# Side-chain changes in a nanobody against a Paracoccus NTF2 family protein

The site on this Paracoccus nuclear transport factor 2 family protein poses a problem of mixed chemistry. Its strands and loops place charged side chains beside nonpolar ones, so a binder must cover the nonpolar surface without leaving buried charges unpaired.

Target: MQIFLKDSHAYPGCRADLPGDPPAAGTDVVLSFADGIEAPGRLSPTAEGLRLVIASYRTAAGTPIAPKAWLLRRDDAGWKIAARLPDPA

Starting nanobody: QVQLVESGGRLVQTGGSLRLSCAASGDTFSIILVGWFRQAPGKEREFVAAILRRSGITYYADSVAGRFTISRDNAKNTVALQMNSLKPEDTAIYYCAATVEDSENGEYAYWGQGTQVTVSS

All structures were modeled, and the effects on binding are estimates that no experiment has checked. Numbering is sequential along each chain. Every change was made in the nanobody, on the best design so far, called the template.

## Variant 1

I32V, L52P, Y59N and G106A came out far behind the starting design in the prediction. No reliable pose emerged. In the template, I32 (CDR1) lay against target L71, while L52 and Y59 (CDR2) covered target E48 and P86. Shrinking all three may have removed needed packing.

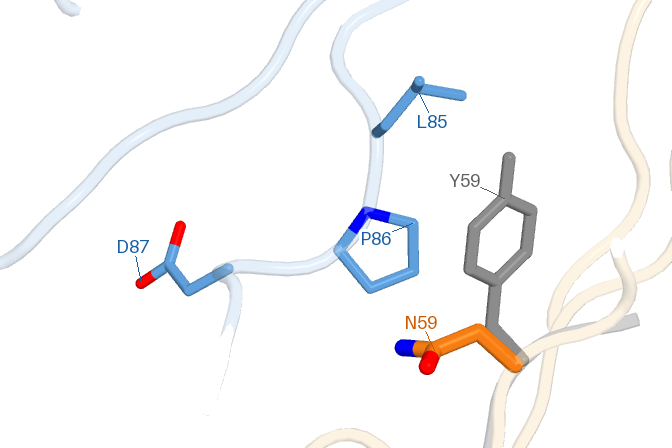
Y59N overlaid on the template pose near target L85, P86 and D87, with the old side chain gray, the new orange and target residues blue throughout. Only one of the repeated predictions is pictured each time, with dashes for its possible hydrogen bonds; only those that persist from model to model count as bonds in the text.

## Variant 2

L33Y, R54I, I57E and E104P came out ahead in the prediction and became the template. Y33 retained the leucine's packing on target L85 and P86 and added a hydrogen bond to the target's R84 backbone. I54 gave up a hydrogen bond to target A47 but packed against A47 and E48, removing a positive charge near target R73.

E57 exchanged packing on target T46 for a salt bridge with R51. Position 104 made no lasting contact either way, and framework F47 lost touch with target P86. The new bonds and reduced repulsion plausibly helped, though no change was isolated.

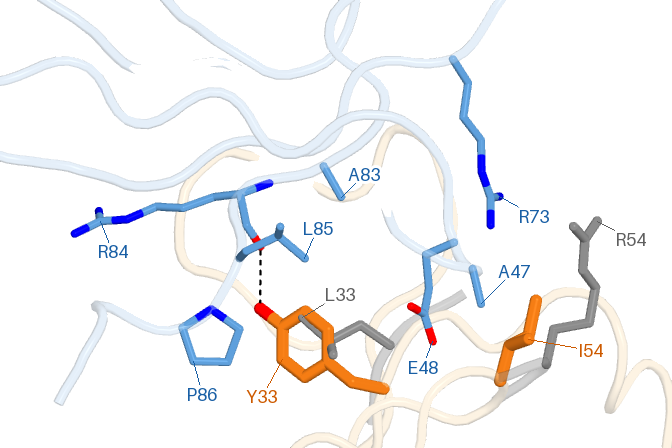
R54I and L33Y with target A47, E48, R73 and R84 to P86.

## Variant 3

The prediction put Y33I, T99I and N105D far behind, without a dependable pose. Isoleucine cannot make Y33's side-chain hydrogen bond to target R84, a possible cause. In CDR3, T99 had only grazed target A83, and N105 had no regular partner.

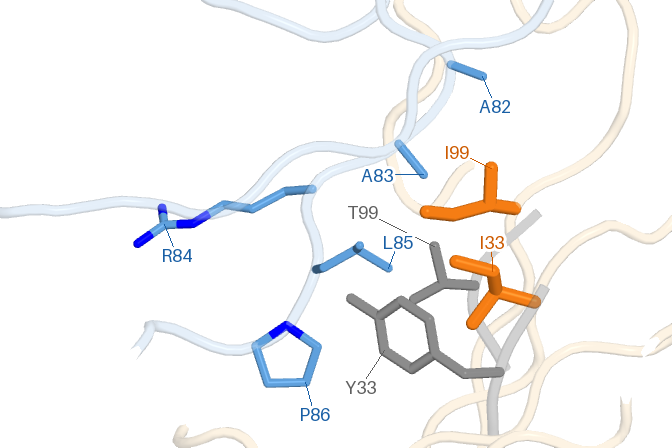
Y33I and T99I beside target A82 to P86.

## Variant 4

A50W, P104W and N105W also fell far behind in the prediction, and their placement was uncertain. A50 had just reached target P86, and the other two had no stable contact. Three tryptophans may have crowded the interface or distorted CDR3.

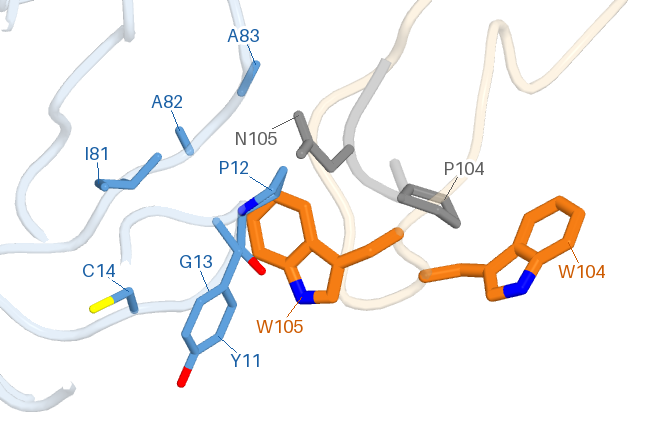
N105W and P104W on the template pose, near target Y11 to C14 and I81 to A83.

## Variant 5

With I32T, R53K and S103R, the design came out far behind and no convincing complex was predicted. Threonine made the contact with target L71 more polar, perhaps unfavorably. R53 and S103 had only brushed target E48 and P12, so their contacts explain little.

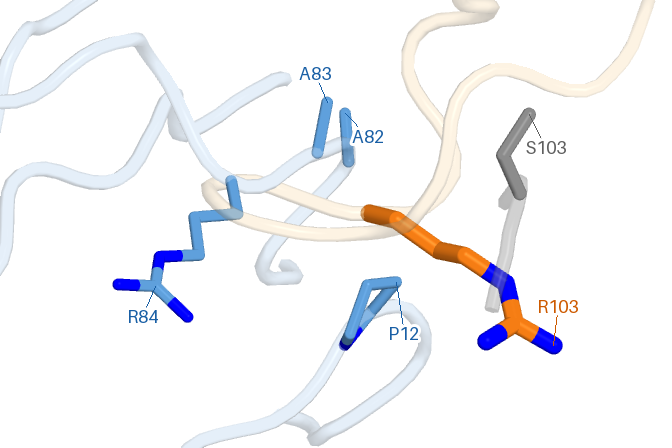
S103R on the template pose, near target P12 and A82 to R84.

## Variant 6

F29S, I54R, V100T and N105D finished far behind in the prediction, with the pose unresolved. R54 restored a charge that had sat near target R73, although the starting design had docked with it. Losing the nonpolar F29, or V100 at the edge of target A82, may also have mattered.

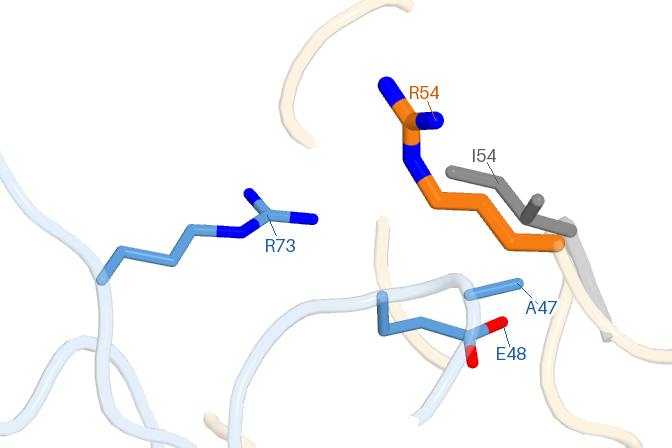
I54R on the template pose, with target A47, E48 and R73.

## Variant 7

L52I, Y59W and E101R came out far behind, with no trustworthy pose predicted. E101 in CDR3 had formed salt bridges with target R73 and K80 and packed against A82, so arginine there would probably be repelled. The other changes reshaped the packing on target E48 and P86.

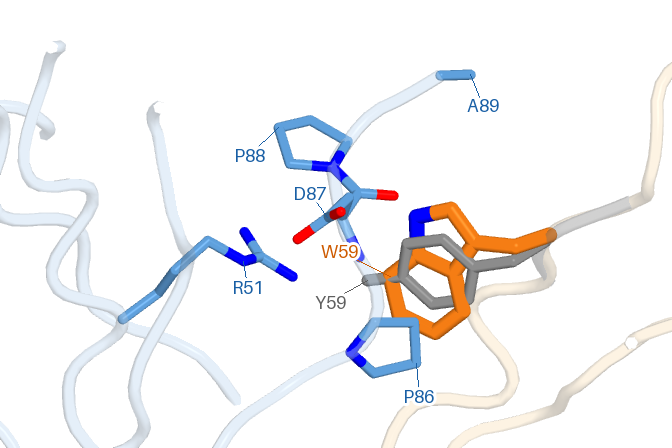
Y59W on the template pose, near target R51 and P86 to A89.

## Variant 8

The prediction left I54D, E57D and S103W far behind and without a settled pose. D54 put an acid where isoleucine had touched the acidic target E48. The shorter D57 may have missed target R51, and W103 added bulk near target P12.

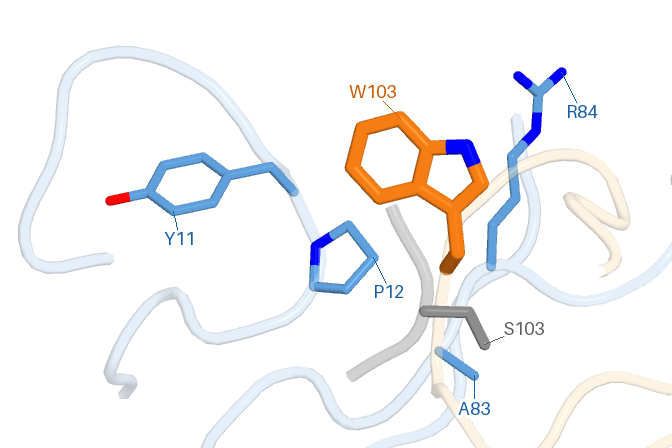
S103W on the template pose, near target Y11, P12, A83 and R84.

## Variant 9

L52D, R53D and E57Q ended far behind in the prediction. The nanobody docked differently: D52 paired with target R84, D53 had no steady partner, and Q57 left target R51 for I65 and the P64 backbone. Two new acids near target E48 may have disfavored the original pose.

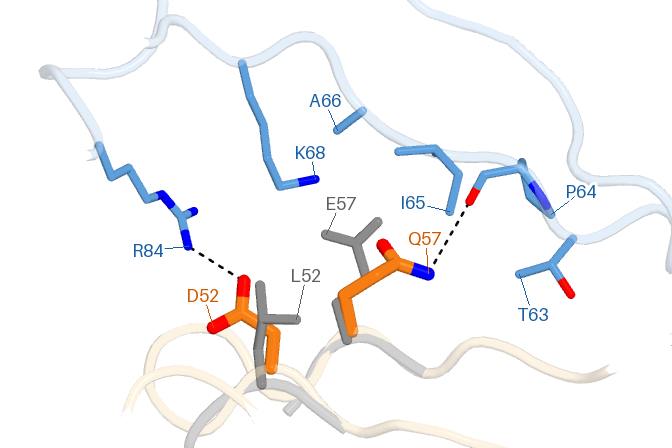
E57Q and L52D near target T63 to A66, K68 and R84, with the old binder laid onto the new pose.

## Variant 10

L52Q, Y59F, S103T and N105L came out far behind in the prediction, yielding no reliable complex. Q52 replaced the nonpolar contact with target E48 by a polar one, while F59 kept the ring that had covered target P86. The other two positions had made little or no contact.

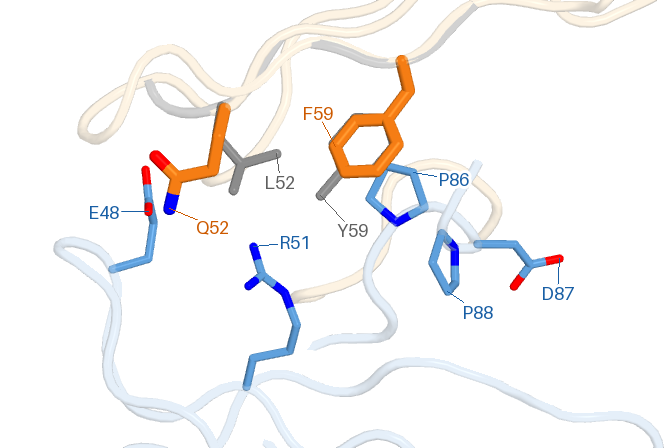
Y59F and L52Q on the template pose, with target E48, R51 and P86 to P88.

## Variant 11

Y59F and T99V moved ahead in the prediction, and both were carried forward. F59 still rested on target P86, suggesting that the hydroxyl was dispensable and that variant 10 had suffered from its other changes. V99 lightly touched target R84 as well as A83. These small contact differences do not clearly explain the gain.

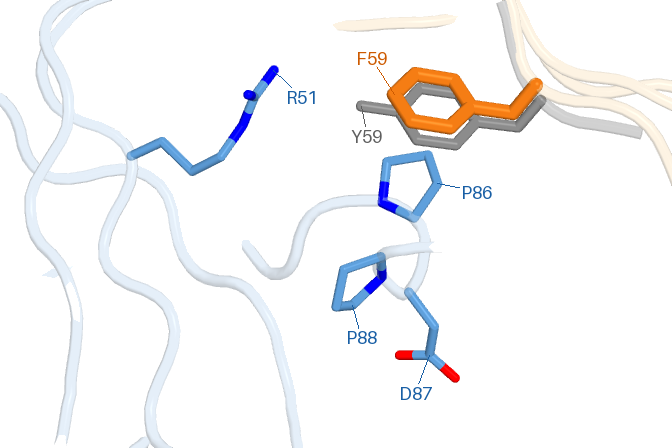
Y59F with target R51 and P86 to P88.

## Variant 12

I32R, A50M and R53K dropped far behind in the prediction, with no secure pose. R32 brought a charge against nonpolar target L71 and near R73, a likely mismatch. M50 added bulk beside target P86, while K53 preserved the charge near target E48.

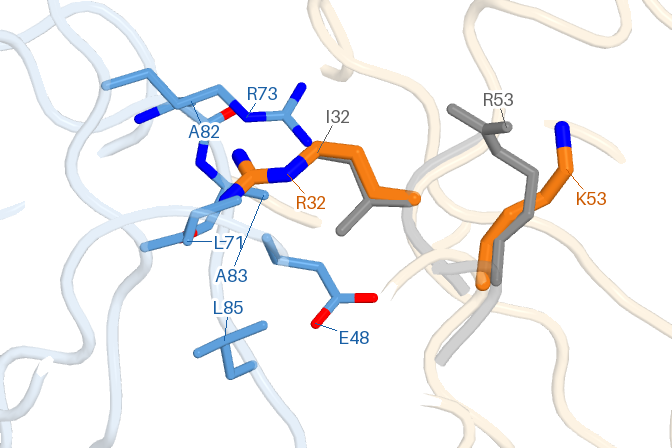
I32R and R53K on the template pose, with target E48, L71, R73, A82, A83 and L85.

## Variant 13

For Y33W, L52R and I54Y, the prediction was far behind the template and the pose doubtful. W33 lacked the hydroxyl of Y33, which had bonded to the target's R84 backbone. R52 and Y54 may have been too bulky for the target's A47–E48 loop, despite arginine's complementary charge.

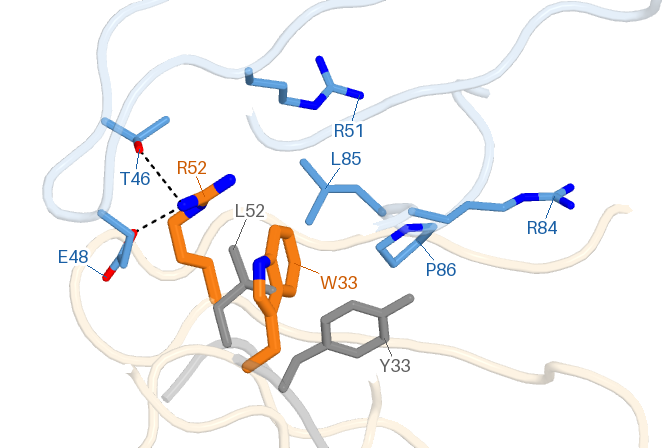
L52R and Y33W with target T46, E48, R51 and R84 to P86.

## Variant 14

E57I, V99I and D102Y came out ahead in the prediction and formed the next template. I57 traded the salt bridge with target R51 for packing on T46. Y102 gave up the aspartate's bridge to target K80, packed against target P12 and G13, and kept the backbone hydrogen bond with A82. I99 only grazed target A83.

Elsewhere, I32 gained contact with target R73 and F47 regained P86, while Y33 stopped packing on R84. The added nonpolar contact may have outweighed two lost salt bridges.

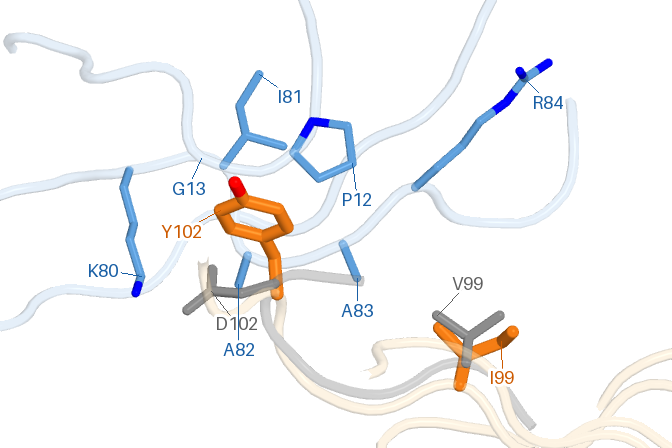
D102Y and V99I with target P12, G13 and K80 to R84.

## Variant 15

Y33N, S55R, G56A and Y102N came out far behind in the prediction. In an altered pose, N33 kept the bond to target R84 but lost L85 and P86. R55 replaced serine's hydrogen bonds to target E48 with a salt bridge, but lay near the like-charged R73. A56 made no lasting contact, and N102 left target A82 for Y11 and the P12 backbone. Losing two aromatic rings probably contributed.

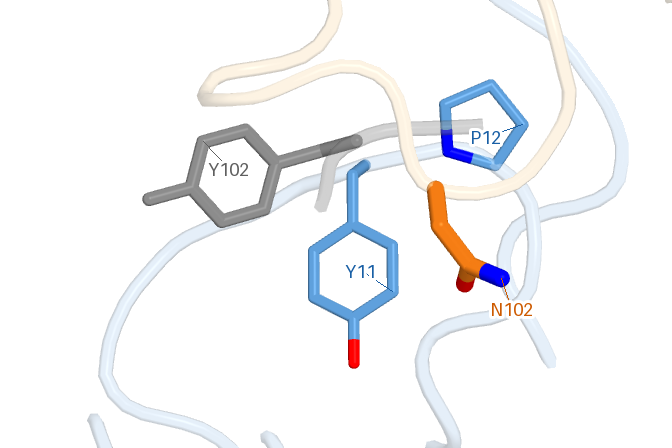
Y102N with target Y11 and P12, the old binder laid onto the new pose.

## Variant 16

The prediction placed I54L and S55A far behind, with no credible pose. Alanine removed the hydroxyl that had bonded to target E48, and leucine altered the branching against target A47 and E48. Either could have loosened the hold of CDR2.

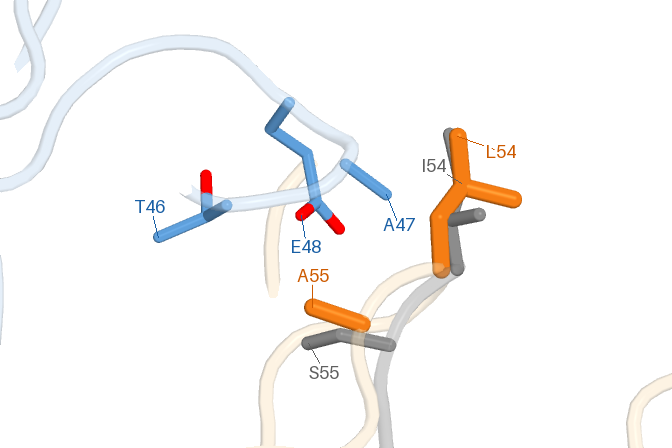
I54L and S55A with target T46, A47 and E48.

## The final design

Variant 14 was the best overall, far ahead of the start in the prediction and with a confidently modeled interface. It carried L33Y, R54I, Y59F, T99I, D102Y and E104P, with position 57 back at isoleucine.

Final nanobody: QVQLVESGGRLVQTGGSLRLSCAASGDTFSIIYVGWFRQAPGKEREFVAAILRISGITFYADSVAGRFTISRDNAKNTVALQMNSLKPEDTAIYYCAAIVEYSPNGEYAYWGQGTQVTVSS

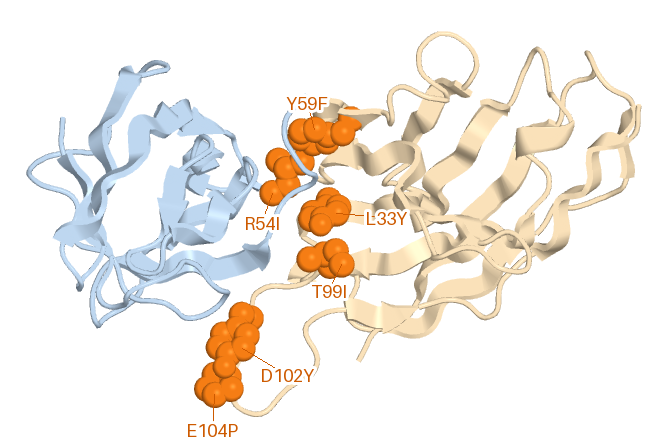
The final complex, with the target pale blue, the binder pale orange and side chains that differ from the start as orange spheres.

## What the target wants

The predictions favored nonpolar packing supported by a few well-placed polar groups. Binder Y33, F47 and F59 surrounded target P86, with Y33 also bonding to the R84 backbone, and I32 covered target L71 and R73. In CDR2, the favored set was aliphatic L52, I54 and I57 against target T46 to E48, with the small S55 hydrogen-bonding to E48. In CDR3, acidic E101 paired with target R73 and K80, while aromatic Y102 covered P12 and G13 and bonded through its backbone to A82.

Because changes were made in groups, these preferences remain inferences. The predictions argued against positive charges near target R73, acids beside E48, polar replacements at binder positions 32 and 52, added bulk at 50, and loss of tyrosine at 33 or serine at 55.